Engineer: The target is a C-type lectin domain-containing protein from Gadus: MLHNKSLYRVSTTKKGWRASREDCQKRKADLVVINSREELAFVSRLMDTSWIGLSDREKEGTHKWVDGTPMTSSWRHVKPRDDGGARDCVVAGEDGWSEEPCNRLHHWICEKVLDLDHLEAERNKEGPRPGSSGG

The starting antibody Fv is: VH: EVQLQESGTELVKPGASVKISCKASGYNFAGYAMHWVKQRPEQGLEWIGYINLELGIEKYNEKFKVKATLTADQSSSTAYMQLNSLTSEDSAVYFCKRYSKSYDAPEYWGQGTTLTVSS VL: DIELTQSPSSLSASLGGKVTITCKASQDVYQSVGWYQHKPGKGPRLLIHYTNELIPGIPSRFRGSGSGRDYSFSISNLEGGDIATYYCLQTYRGRTFGGGTKLEIK

Where does it sit?

Analyst: Heavy-chain loops surround target E94 and D95 and reach the helix carrying R45. Light-chain loops meet target K14, R104 and H107, and both chains touch D48. Numbering is sequential along each chain. All structures and binding effects here are computed, not measured.

Engineer: Is the variant with heavy-chain E54D and Y99R a poorer predicted binder than the start?

Analyst: No, an equivalent one. In CDR-H3, arginine turns a glancing contact into a salt bridge with target E94. In CDR-H2, the shorter aspartate loses the bridge to target R76, so the effects may cancel.

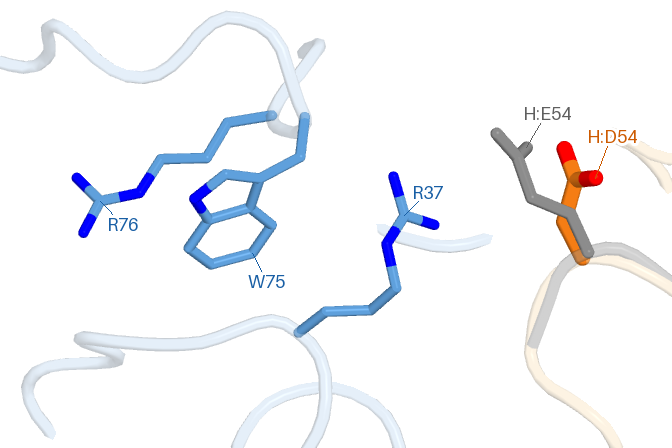
Heavy-chain E54D near target R37 and R76, with the old side chain gray, the new orange and target residues blue. In every panel, a dashed line is a polar contact in that particular model; the text follows the consensus of the predictions, so the two can differ.

Engineer: Assess whether heavy-chain Y99R with light-chain Y92F damages predicted binding.

Analyst: It doesn't; predicted binding improves, making this the baseline. The arginine bridges both target E94 and D95. In CDR-L3, phenylalanine gives up tyrosine's hydrogen bonds but rests against target T13, K14 and H107, suggesting that the ring matters more than the hydroxyl. Neither mutation earns sole credit.

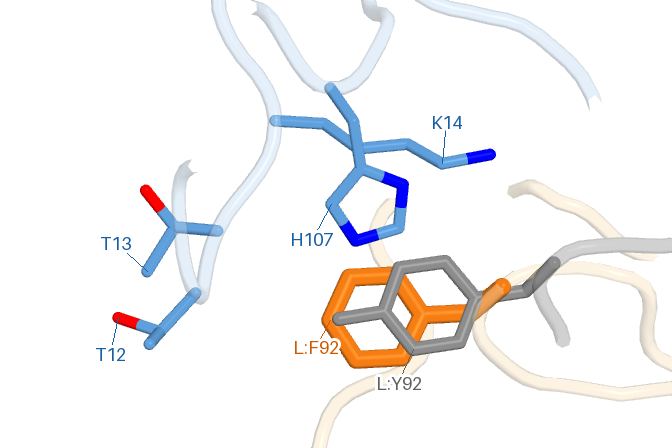
Light-chain Y92F beside target T12, T13, K14 and H107.

Engineer: Do heavy-chain R99Y and S102G hurt predicted binding?

Analyst: No, it is essentially unchanged, and the baseline stays. The bridges to target E94 and D95 disappear, as does serine's contact with target R81. The arginine therefore looks dispensable, at least alongside this glycine.

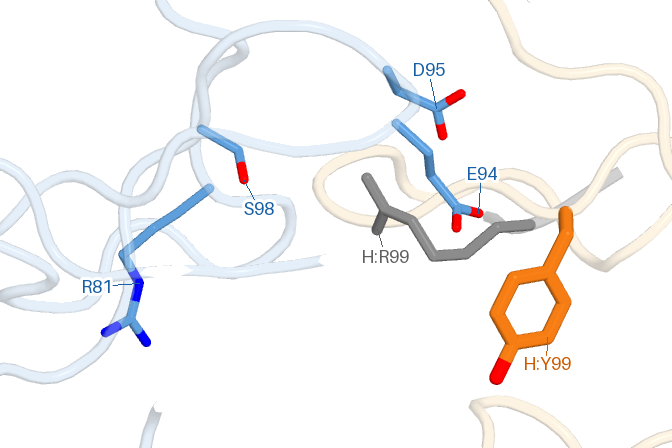
Heavy-chain R99Y near target E94 and D95.

Engineer: Is heavy-chain Y103T with light-chain Y30D a poorer predicted binder?

Analyst: Yes, far poorer. Threonine loses the CDR-H3 tyrosine's hold on target T49, E100 and H106. In CDR-L1, aspartate replaces ring packing on target T13 and K14 with a hydrogen bond to the K14 backbone. Shedding two aromatic surfaces together may explain the drop.

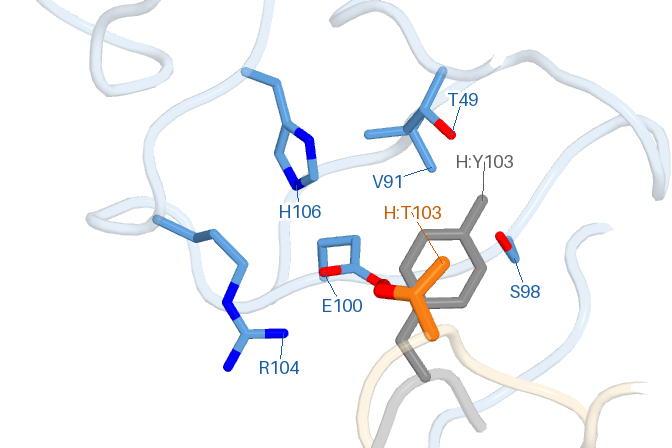
Heavy-chain Y103T near target T49, E100 and H106.

Engineer: Assess whether light-chain S32G and F92I damage predicted binding.

Analyst: They do; it suffers greatly. Glycine lacks the hydroxyl that hydrogen-bonds to target K14. Isoleucine still touches K14 but loses target T13 and H107, which a flat ring probably spans better.

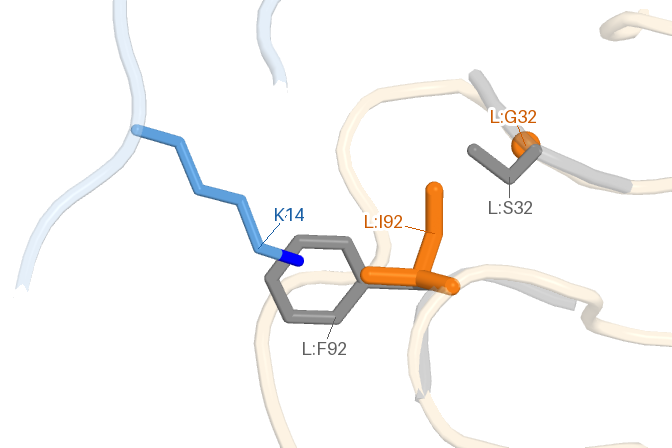
Light-chain F92I and S32G around target K14, with the old binder laid onto the new pose.

Engineer: Do heavy-chain G56F and Y103G hurt predicted binding?

Analyst: No, it barely moves, so the baseline stands. Phenylalanine only grazes target R45, as glycine does. The tyrosine's contacts vanish, but heavy-chain residues 100 to 103 now hydrogen-bond to target D82, mostly through their backbone. A more flexible loop may be compensating.

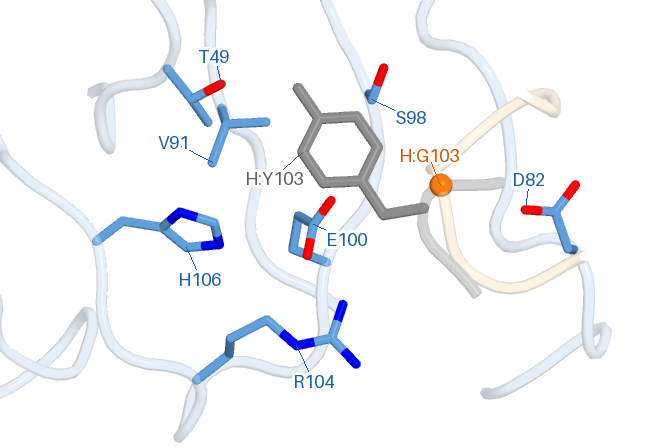
Heavy-chain Y103G near target T49, D82 and E100.

Engineer: Is heavy-chain R99Y with light-chain S32P a poorer predicted binder?

Analyst: Yes, much poorer. The bridges to target E94 and D95 go, and proline cannot make serine's hydrogen bond to target K14. Since the same heavy-chain reversion is tolerated in the earlier pairing, suspicion falls on the proline, which also constrains the backbone.

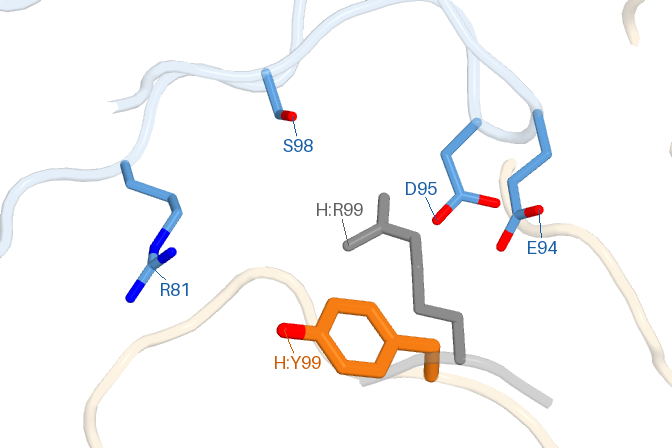
Heavy-chain R99Y beside target E94 and D95.

Engineer: Assess whether heavy-chain Y103K with light-chain Y50D damages predicted binding.

Analyst: It does; binding is expected to suffer. Lysine merely brushes target H106. In CDR-L2, aspartate trades packing on target R104 for a salt bridge to K14, while light-chain E53 loses its own bridge to R104. The new charge pair apparently cannot cover those losses.

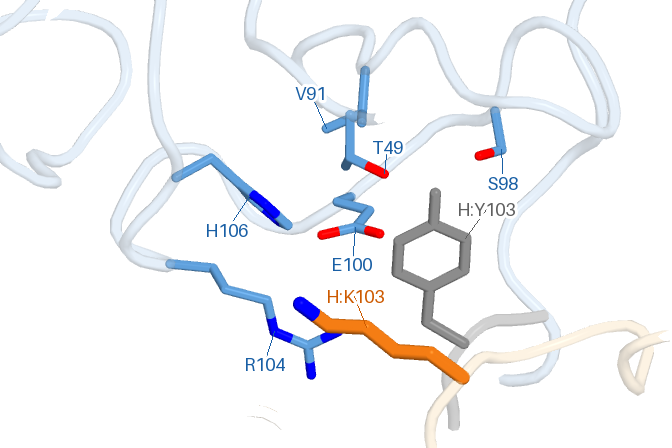
Heavy-chain Y103K near target T49, E100 and H106.

Engineer: Do heavy-chain Y103F and light-chain R95G hurt predicted binding?

Analyst: Yes, they hurt it. Phenylalanine loses the hydrogen bond to target T49 and most of the packing. Glycine removes the CDR-L3 arginine's bridges to target D48 and E94, plausibly a real cost on this acidic patch.

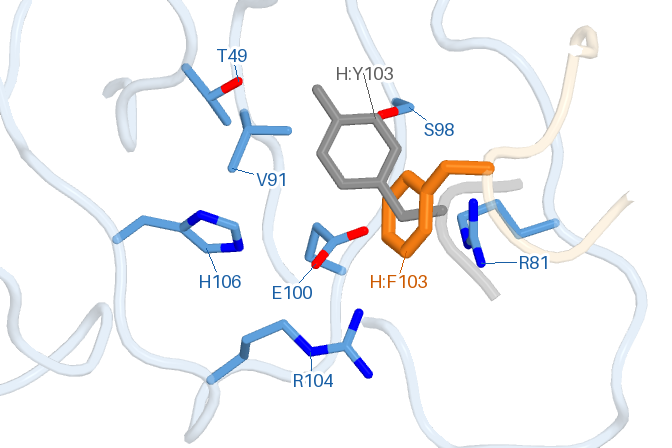
Heavy-chain Y103F near target T49, R81 and E100.

Engineer: Is heavy-chain G31T with Y50H a poorer predicted binder?

Analyst: Yes, by a wide margin. Threonine in CDR-H1 loses glycine's backbone hydrogen bond to target K79. Histidine in CDR-H2 still lies against target E94 but lacks tyrosine's hydrogen bond to D48, perhaps because it is shorter.

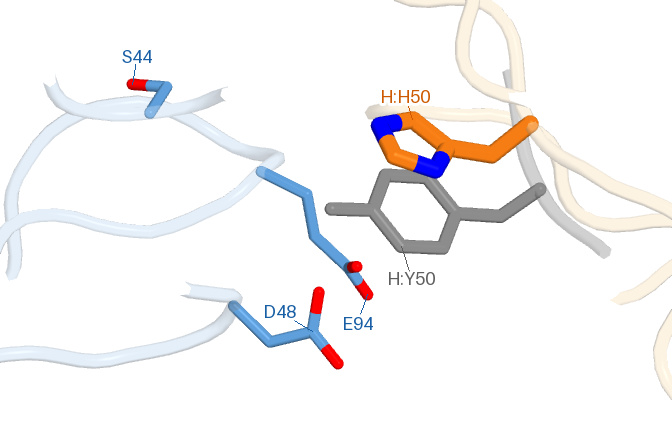
Heavy-chain Y50H near target D48 and E94.

Engineer: Assess whether heavy-chain L55T and Y103R damage predicted binding.

Analyst: They do; it weakens. Arginine gains bridges to target E94 and E100, but the smaller, polar threonine abandons leucine's packing on target L40 and G96. Heavy-chain A33 also loses its backbone bond to target D95. Added charge seems a poor substitute for that fit.

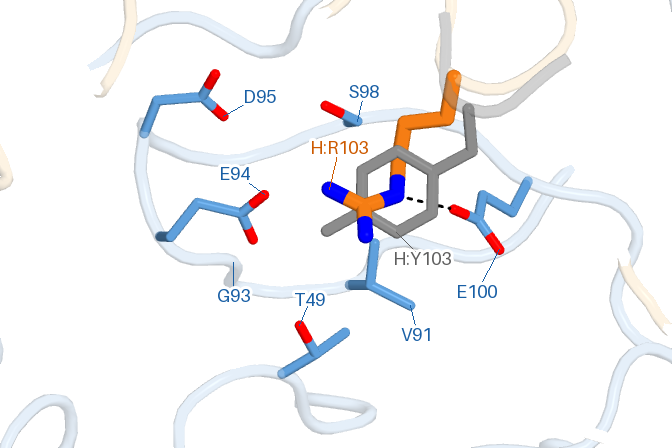
Heavy-chain Y103R near target E94, S98 and E100.

Engineer: Do heavy-chain K59R and light-chain Y30S hurt predicted binding?

Analyst: No, it is about level, and the baseline is kept. Arginine preserves lysine's bridge to target D48 and its hydrogen bond to the R45 backbone. Serine loses target T13 but still touches K14, so a ring there seems optional.

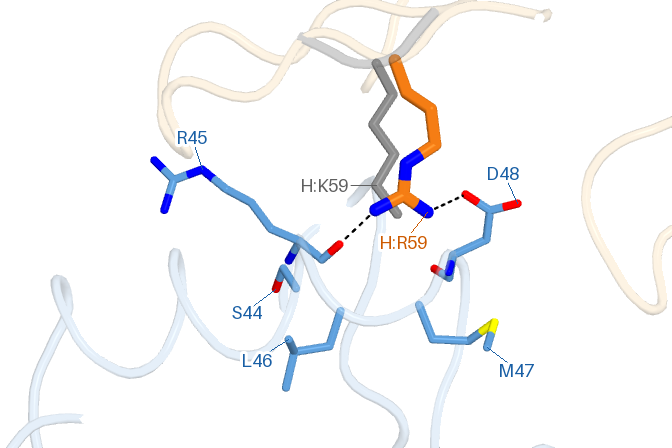
Heavy-chain K59R beside target R45 and D48.

Engineer: Is heavy-chain D104T with light-chain V29L a poorer predicted binder?

Analyst: No, a better one, and it becomes the baseline. Threonine gives up a salt bridge to target R104, and light-chain position 29 has no steady target contact before or after. Heavy-chain Y103 also leaves target T49. The contacts do not explain this gain.

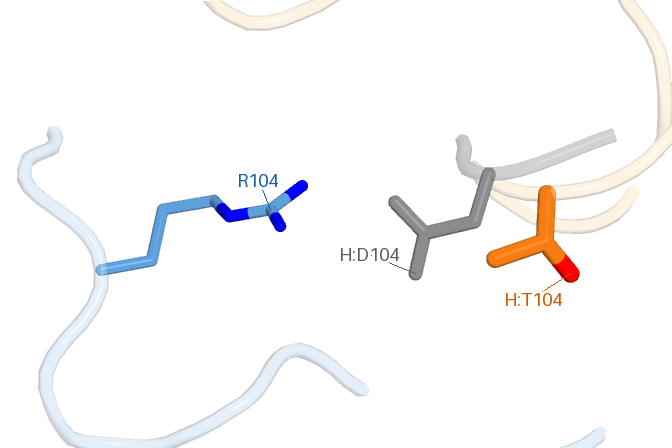
Heavy-chain D104T near target R104.

Engineer: Assess whether heavy-chain H35K and I57E damage predicted binding.

Analyst: They do, severely. Lysine replaces a hydrogen bond to target E94 with bridges to E94 and D95. Glutamate, however, loses isoleucine's packing on target S44 and R45, and neighbouring hydrogen bonds to R45 disappear. That helix may prefer a nonpolar partner, though crowding lysine among other positive side chains could also cost.

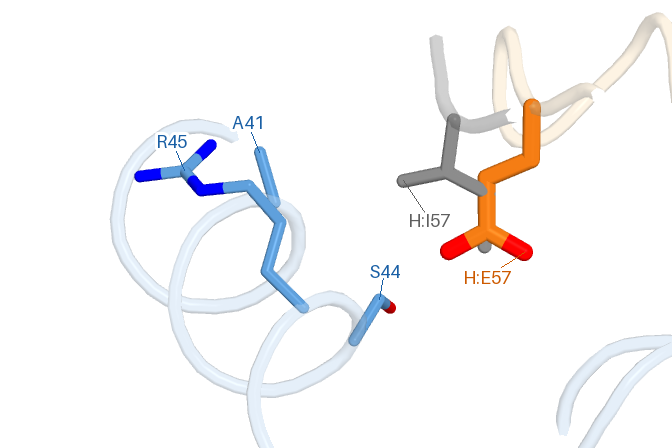
Heavy-chain I57E near target A41, S44 and R45.

Engineer: Do light-chain E53K and R95P hurt predicted binding?

Analyst: Yes, badly. The charge reversal breaks the bridge to target R104, and proline removes those to target D48 and E94. Both mutations discard complementary charges, so either could be responsible.

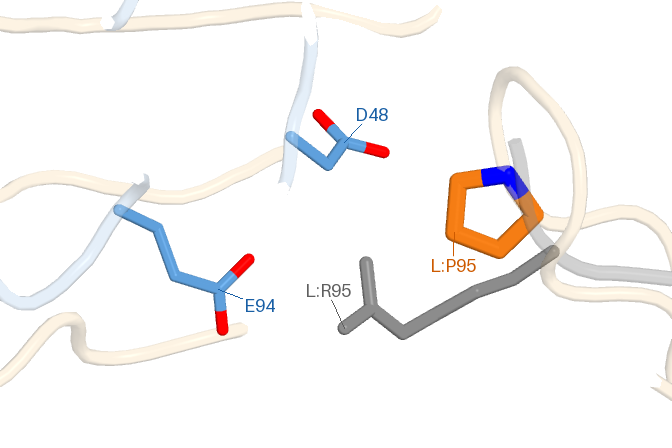
Light-chain R95P near target D48 and E94.

Engineer: Which design comes out best?

Analyst: The one carrying heavy-chain Y99R and D104T with light-chain V29L and Y92F. It is predicted to bind far better than the start, with a confidently modelled interface: VH: EVQLQESGTELVKPGASVKISCKASGYNFAGYAMHWVKQRPEQGLEWIGYINLELGIEKYNEKFKVKATLTADQSSSTAYMQLNSLTSEDSAVYFCKRRSKSYTAPEYWGQGTTLTVSS VL: DIELTQSPSSLSASLGGKVTITCKASQDLYQSVGWYQHKPGKGPRLLIHYTNELIPGIPSRFRGSGSGRDYSFSISNLEGGDIATYYCLQTFRGRTFGGGTKLEIK

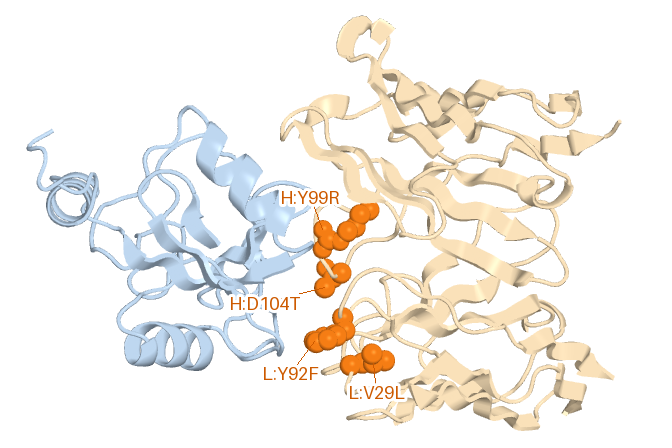
The final complex, with the target pale blue, the binder pale orange and side chains that differ from the start as orange spheres.

Engineer: What does this target want from a binder?

Analyst: Allowing for the paired mutations, the predictions favor positive side chains at light-chain 95 and heavy-chain 59 facing target D48 and E94, supported by hydrogen bonds from heavy-chain H35 and Y50. Heavy-chain R99 suits target D95 but seems optional. The target helix appears to want nonpolar residues at heavy-chain 55 and 57. Around target K14 and H107, the preference is light-chain S32 and a ring at 92, while target R104 pairs with light-chain Y50 and E53.

The predictions argue against glycine or proline at light-chain 32 and 95, and against trading close packing for extra salt bridges.